Substitutions in a minibinder against S-adenosylmethionine decarboxylase

The target is S-adenosylmethionine decarboxylase from Bacteroidota.

Target sequence: MEETKIYNFRFWIKLKDEKEISPLLEKMLREAGYGIVGFVEHHFQPQGYTCTWLLSESHCALHTFPEEGRSYVELSGCSEEKSQHFIDATFKLWKDYIRLHDQSKC

Starting minibinder: QLSEEREEIYDQGAALINFLRREGKISPEEYAEYKRLLEELFYSGDATEEQIEEFMAELYELIQ

Backbone model:
């Protein structure tokens, strides 16, 4: 019915250190063909980290939950091709850590 | 039938099926069948949580 489709990809990773996650996400965004036009981040007290890449036509966000030993990634945009490329990279890189539906698997 | 949670899982399933095909983990015939099953599962309106979990778990096993 709608002419525009928004691709949302959201997943948990059993990783909690933003230093191990954030640089790889940025690399994957660039390799997927996204243009990064902004970046904001925040470290919470006593723990936790959030950042967002503003992309030319979309965004990507990372939220860490160190107390739970996991992080949450969100990508939202209009390009099917770029989204598929990014998603493929996440499955290749983090296949042992990524959980789509079953949030309890370690 | 249009919960936001179910839409997220549908999108994740579709992305995973595409990945499996691009990686050569499933044949073109299997790809078509998984895409059909995904549509049937989510648009029937009768799928249980267990059925969705089993479908996603099957796809997930193929990554390995």
């Amino acid at each position: 019915m709608e002419e525009t489709k928004i691709y949302n990809f959201r997943f948990w990773i059993k990783l909690k250190d933003e230093k191990e996650i954030s640089p790889l996400l940025e690399k994957m965004l660039r390799e997927a063909g996204y243009g990064i036009v902004g970046f904001v981040e925040h470290h919470f007290q006593p723990q936790g980290y959030t950042c967002t890449w503003l992309l030319s036509e979309s965004h990507c966000a990372l939220h860490t939950f160190p107390e739970e030993g996991r992080s949450y990634v969100e990508l939202s945009g209009c390009s099917e091709e770029k989204s598929q490329h990014f998603i493929d990279a996440t499955f290749k890189l983090w296949k042992d850590y990524i959980r789509l539906h079953d949030q309890s698997k370690c | 039938q249009l919960s936001e949670e179910r839409e997220e899982i549908y999108d994740q399933g579709a992305a995973l099926i595409n990945f499996l095909r691009r990686e050569g983990k499933i044949s073109p015939e299997e790809y078509a069948e998984y895409k059909r099953l995904l549509e049937e599962l989510f648009y029937s309106g009768d799928a249980t949580e267990e059925q969705i979990e089993e479908f996603m778990a099957e796809l997930y096993e193929l990554i390995q």

All structures and binding outcomes described here come from computation, and none has been measured.

Round 1 makes R22N in the binder's first helix. The starting design has no reliable pose, so R22 has no assignable contacts. The result is a predicted gain, and this variant becomes the template, the design on which further substitutions are made. N22 hydrogen bonds to D88 on a target helix, which may help settle the binder in place.

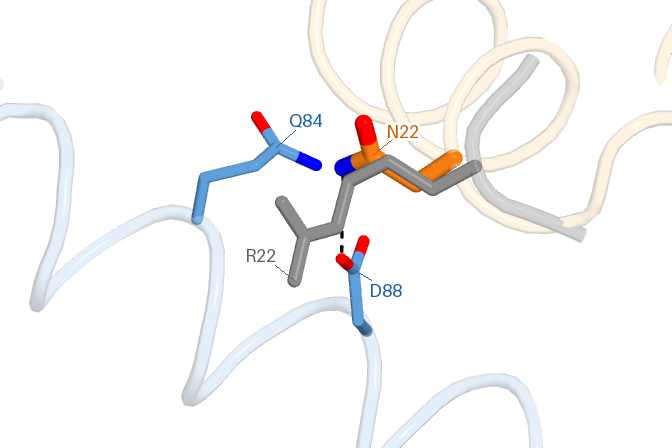
R22N near target Q84 and D88, with the old side chain gray, the new one orange and target residues blue. Here and below, any dashes link polar atoms that lie close in one sampled model; the text counts only contacts that most of the models share.

Round 2 tries N22Q, lengthening the amide that bonds to target D88. The predicted effect is negative. No dependable pose remains, so this template seems sensitive to side-chain geometry here.

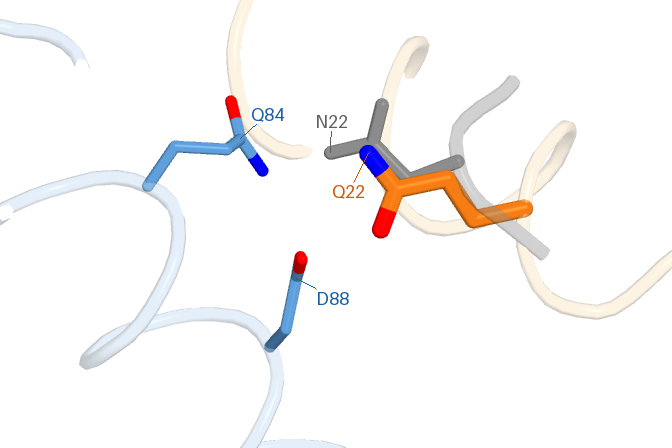
N22Q beside target Q84 and D88.

Round 3 combines E8I/D11S/N18Q/Y60N. In the first helix, E8 rests against target R10 and hydrogen bonds to Y72, D11 grazes target residues 8 to 10, and N18 bonds to target Q84. In the third helix, Y60 hydrogen bonds to target R99 and the backbone of K95 and I98. The set is predicted to be deleterious. Binder I8 and Q18 keep their packing, but all these hydrogen bonds disappear, probably outweighing a new contact between binder I9 and target H101.

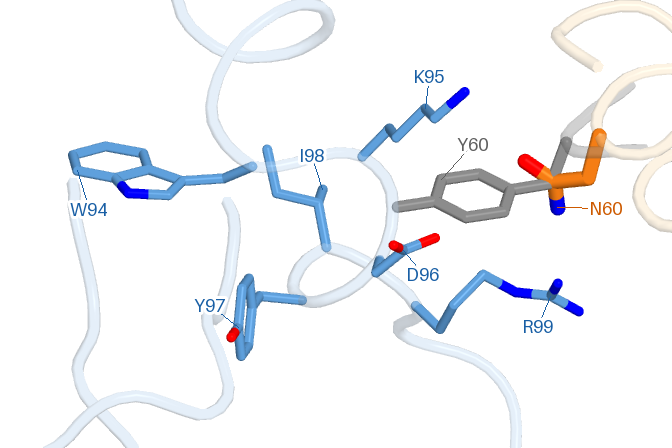
Y60N with target residues W94 to R99.

Round 4 pairs D11V/F19E. D11 sits at the fringe, whereas F19 lies against target D88, F91 and K92. The predicted loss is large. The pose becomes uncertain, plausibly because a carboxylate replaces an aromatic ring beside acidic D88, though D11V may contribute.

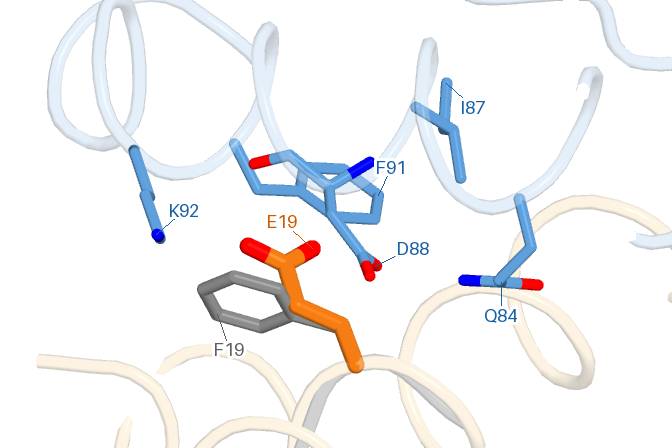
F19E overlaid on the earlier pose, near target D88, F91 and K92.

In round 5, E53Q neutralizes a third-helix residue with no consistent target contact. It is predicted to be neutral, and the template stays. Q53 only brushes target H101. Binder I9 gains packing on that histidine while Y60 loses its bond to target I98, changes that may offset each other.

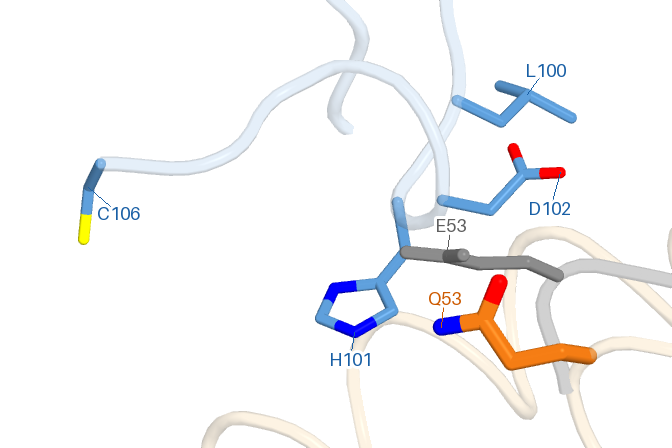
E53Q near target L100, H101 and D102.

Round 6 introduces E8M/Q12I/A15Q/E53Q. E8 touches target R10 and Y72, and E53 has no lasting partner. Q12 bonds to the target's R10 backbone and contacts L100, while A15 nestles against target F9 and I87, its backbone bonding to Q84. The combination is expected to reduce affinity sharply. No credible pose emerges, leaving the responsible substitution unclear.

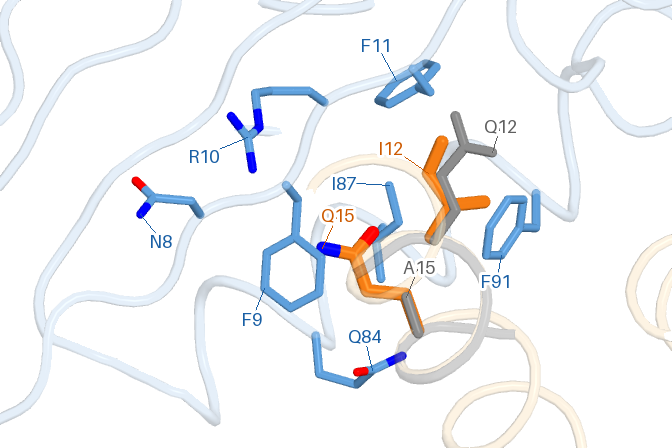
A15Q and Q12I overlaid on the earlier pose, near target F9, R10, I87 and F91.

Round 7 tests F19Q/E53P, replacing the ring on target D88, F91 and K92 along with the noncontacting glutamate. The predicted effect is strongly negative. The binder has no settled placement. Glutamine may pack poorly on F91, and proline, lacking a backbone NH, could disturb the third helix.

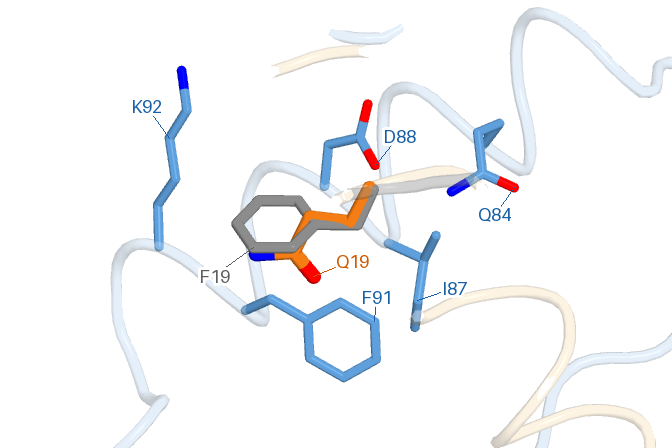
F19Q superimposed on the earlier pose, with target D88, F91 and K92.

Round 8 makes E23F alone, where the glutamate lies against target K92 and forms a salt bridge with it. This is predicted to be severely damaging. The pose is lost, suggesting that a hydrophobic ring cannot stand in for the charge pair.

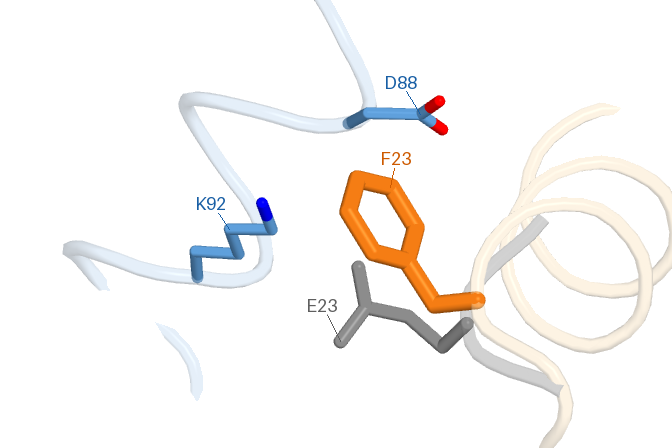
E23F overlaid on the earlier pose, beside target D88 and K92.

Round 9 applies E23D/Y60K to the salt bridge with target K92 and the tyrosine bonded to target K95, I98 and R99. A large loss is predicted, and the model cannot place the binder with confidence. Aspartate may fall short of K92, or the new lysine may be repelled by K95 and R99.

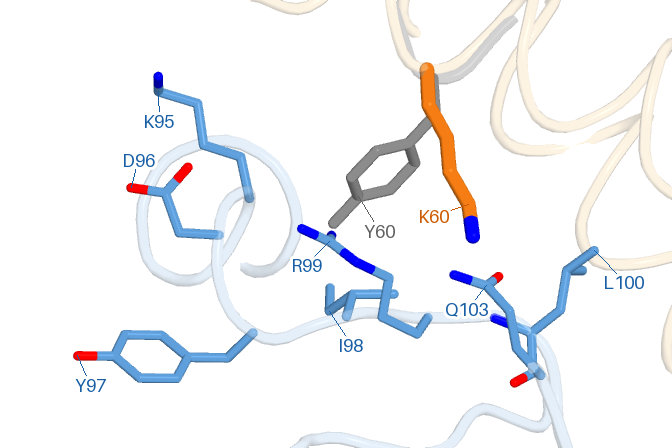
Y60K set onto the earlier pose, near target K95, I98 and R99.

Round 10 isolates E8M, at the glutamate touching target R10 and Y72. It is predicted to be tolerated, and the template is unchanged. M8 still packs against R10 without bonding to Y72, so that hydrogen bond appears dispensable.

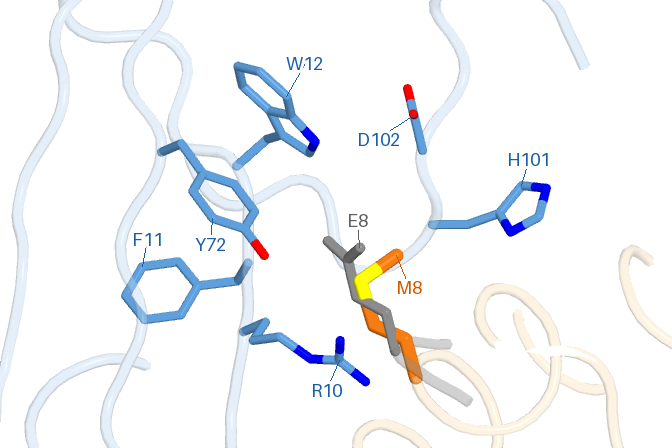
E8M with target R10, W12 and Y72.

Round 11 brings A15V/F19L/Y60W/Q64K. A15 contacts target F9, Q84 and I87, F19 covers target F91, Y60 bonds to the target around I98, and the terminal Q64 skims target K95 and D96. The set is expected to reduce affinity greatly. With no trustworthy pose, the cause is unresolved, although F19 is again among the residues replaced.

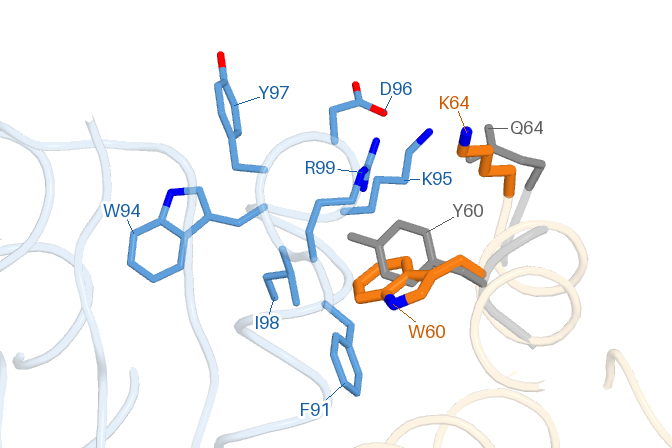
Y60W and Q64K overlaid on the earlier pose, near target K95, D96 and R99.

Round 12 joins E8Y/A57D. E8 meets target R10 and Y72, while A57, in the third helix, has no regular contact. The pair is predicted to be beneficial and becomes the template. Y8 spreads over target R10, F11, W12 and L100 and hydrogen bonds to the W12 backbone. Binder D57 and E61 form salt bridges with target R99, and Y60 gains packing on target F91, although Q12, A15 and Y60 each lose hydrogen bonding. Broader packing and charge pairing could both be responsible.

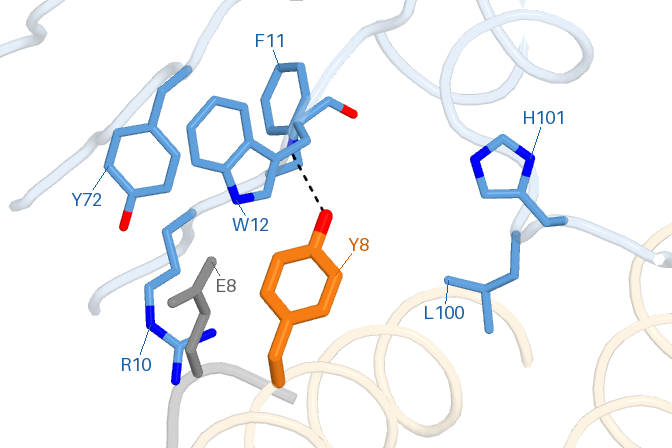
E8Y with target R10, F11, W12 and L100.

Round 13 tries A15S/D57S, where A15 now packs against target F9 and F91 and D57 pairs with target R99. The outcome is a large predicted loss. No firm pose survives. Serine cannot form the salt bridge, and a hydroxyl may sit poorly between the phenylalanines.

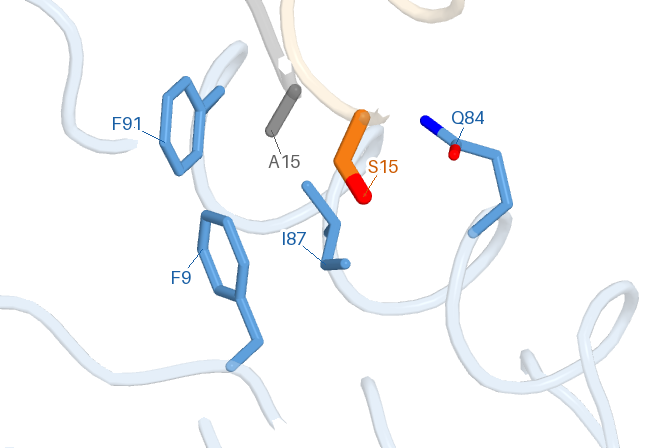
A15S near target F9, I87 and F91.

Round 14 makes Q12L/Y60W. Q12 leans on target F91, and Y60 on target F91, K95 and R99. The predicted effect is negligible, so neither is kept. L12 extends to target I98 and L100, W60 trades F91 for I98, and binder E61 loses its bridge to R99. Gains and losses may cancel.

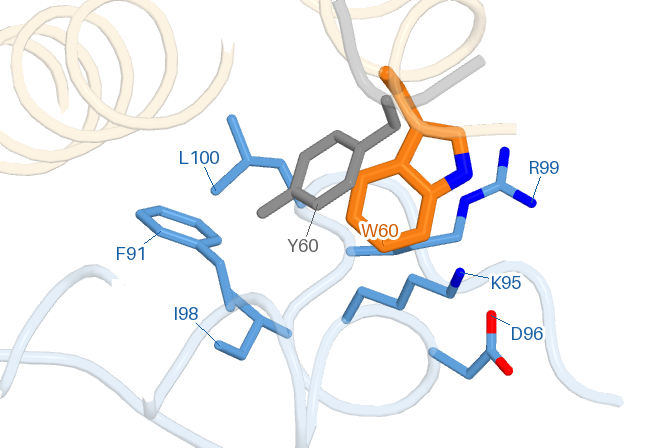
Y60W with target F91, K95, I98 and R99.

Round 15 tests Q12I/A15K. Both original residues touch target F91, and A15 also touches target F9. The pair is predicted to be advantageous and is carried forward. I12 stays on F91, K15 lies against target F9 and I87, and binder Y60 leaves F91. Isoleucine and the hydrocarbon stem of lysine may suit this nonpolar surface, though the contacts change too little to explain the result fully.

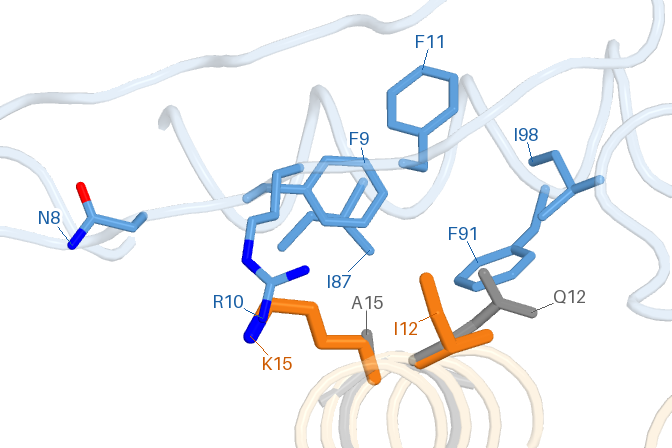
A15K and Q12I with target F9, I87 and F91.

Round 16 combines D11E/N22R/E53Q/Q64D. In this template D11 has no stable partner, N22 bonds to target D88, E53 packs on and bonds to target H101, and Q64 grazes target K95. The set is expected to enhance affinity and becomes the template. Binder E11, R22 and D64 form salt bridges with target R10, D88 and K95, respectively. R22 also packs on target Q84, Q53 stays against H101, and K15 reaches target F91. The charge pairs probably outweigh binder E23 now lying near the like-charged D88. Arginine was the starting residue at position 22, so its value seems to depend on the surrounding interface.

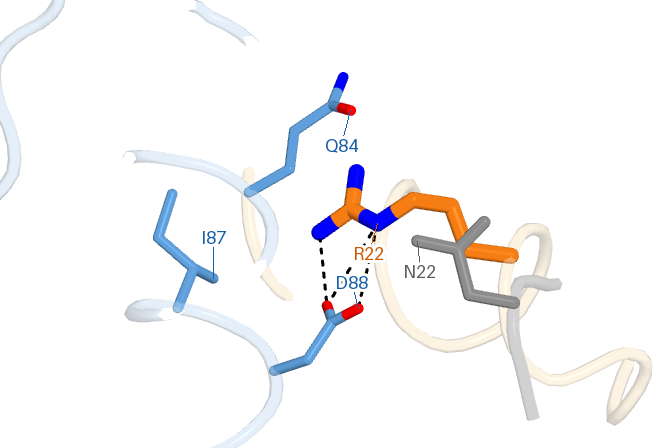
N22R with target Q84, I87 and D88.

Round 17 makes E5K/E61D, at two helical positions without persistent target contacts in this template. The pair is predicted to be neutral and is not kept. K5 stays clear of the target, while D61 forms a salt bridge with target R99 that seems to add little.

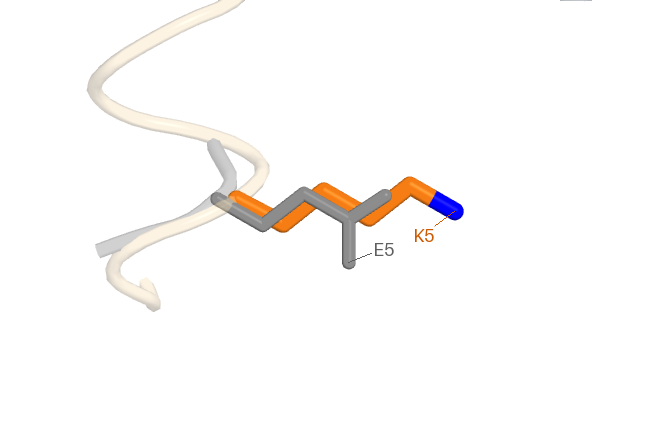
E5K, with no target residue close enough to be drawn.

The best design is the round 16 template, which has a confidently modelled interface and a large predicted gain over the start. It carries E8Y/D11E/Q12I/A15K/E53Q/A57D/Q64D, with position 22 back to arginine.

Final minibinder: QLSEEREYIYEIGAKLINFLRREGKISPEEYAEYKRLLEELFYSGDATEEQIQEFMDELYELID

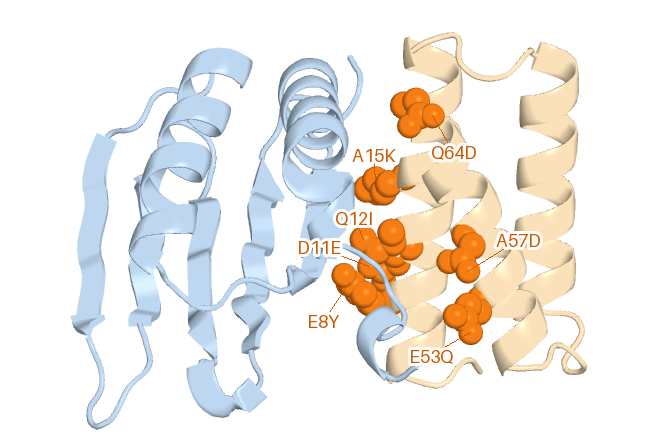
The final complex, with the target pale blue, the binder pale orange and side chains that differ from the start as orange spheres.

The predictions favor a binder whose first helix covers the target's nonpolar patch of F9, I87, F91 and L100. Binder I9, I12, L16, F19 and the stem of K15 supply that packing, while an aromatic residue at position 8 lies along the target's R10 to W12 strand. From the third helix, Q53 meets target H101, M56 meets L100, I63 meets K95, and a large aromatic at position 60 rests on R99.

Around this core, the predictions favor complementary charges: binder E11, E23 and D64 facing target R10, K92 and K95, and binder R22 facing target D88, where asparagine also served in earlier templates. They argue most directly against phenylalanine at binder position 23 and, in the early template, glutamine at 22. Replacing F19, putting serine, valine or glutamine at 15, asparagine or lysine at 60, or proline at 53 also accompanies predicted losses, but always alongside other substitutions, so those cautions are less certain.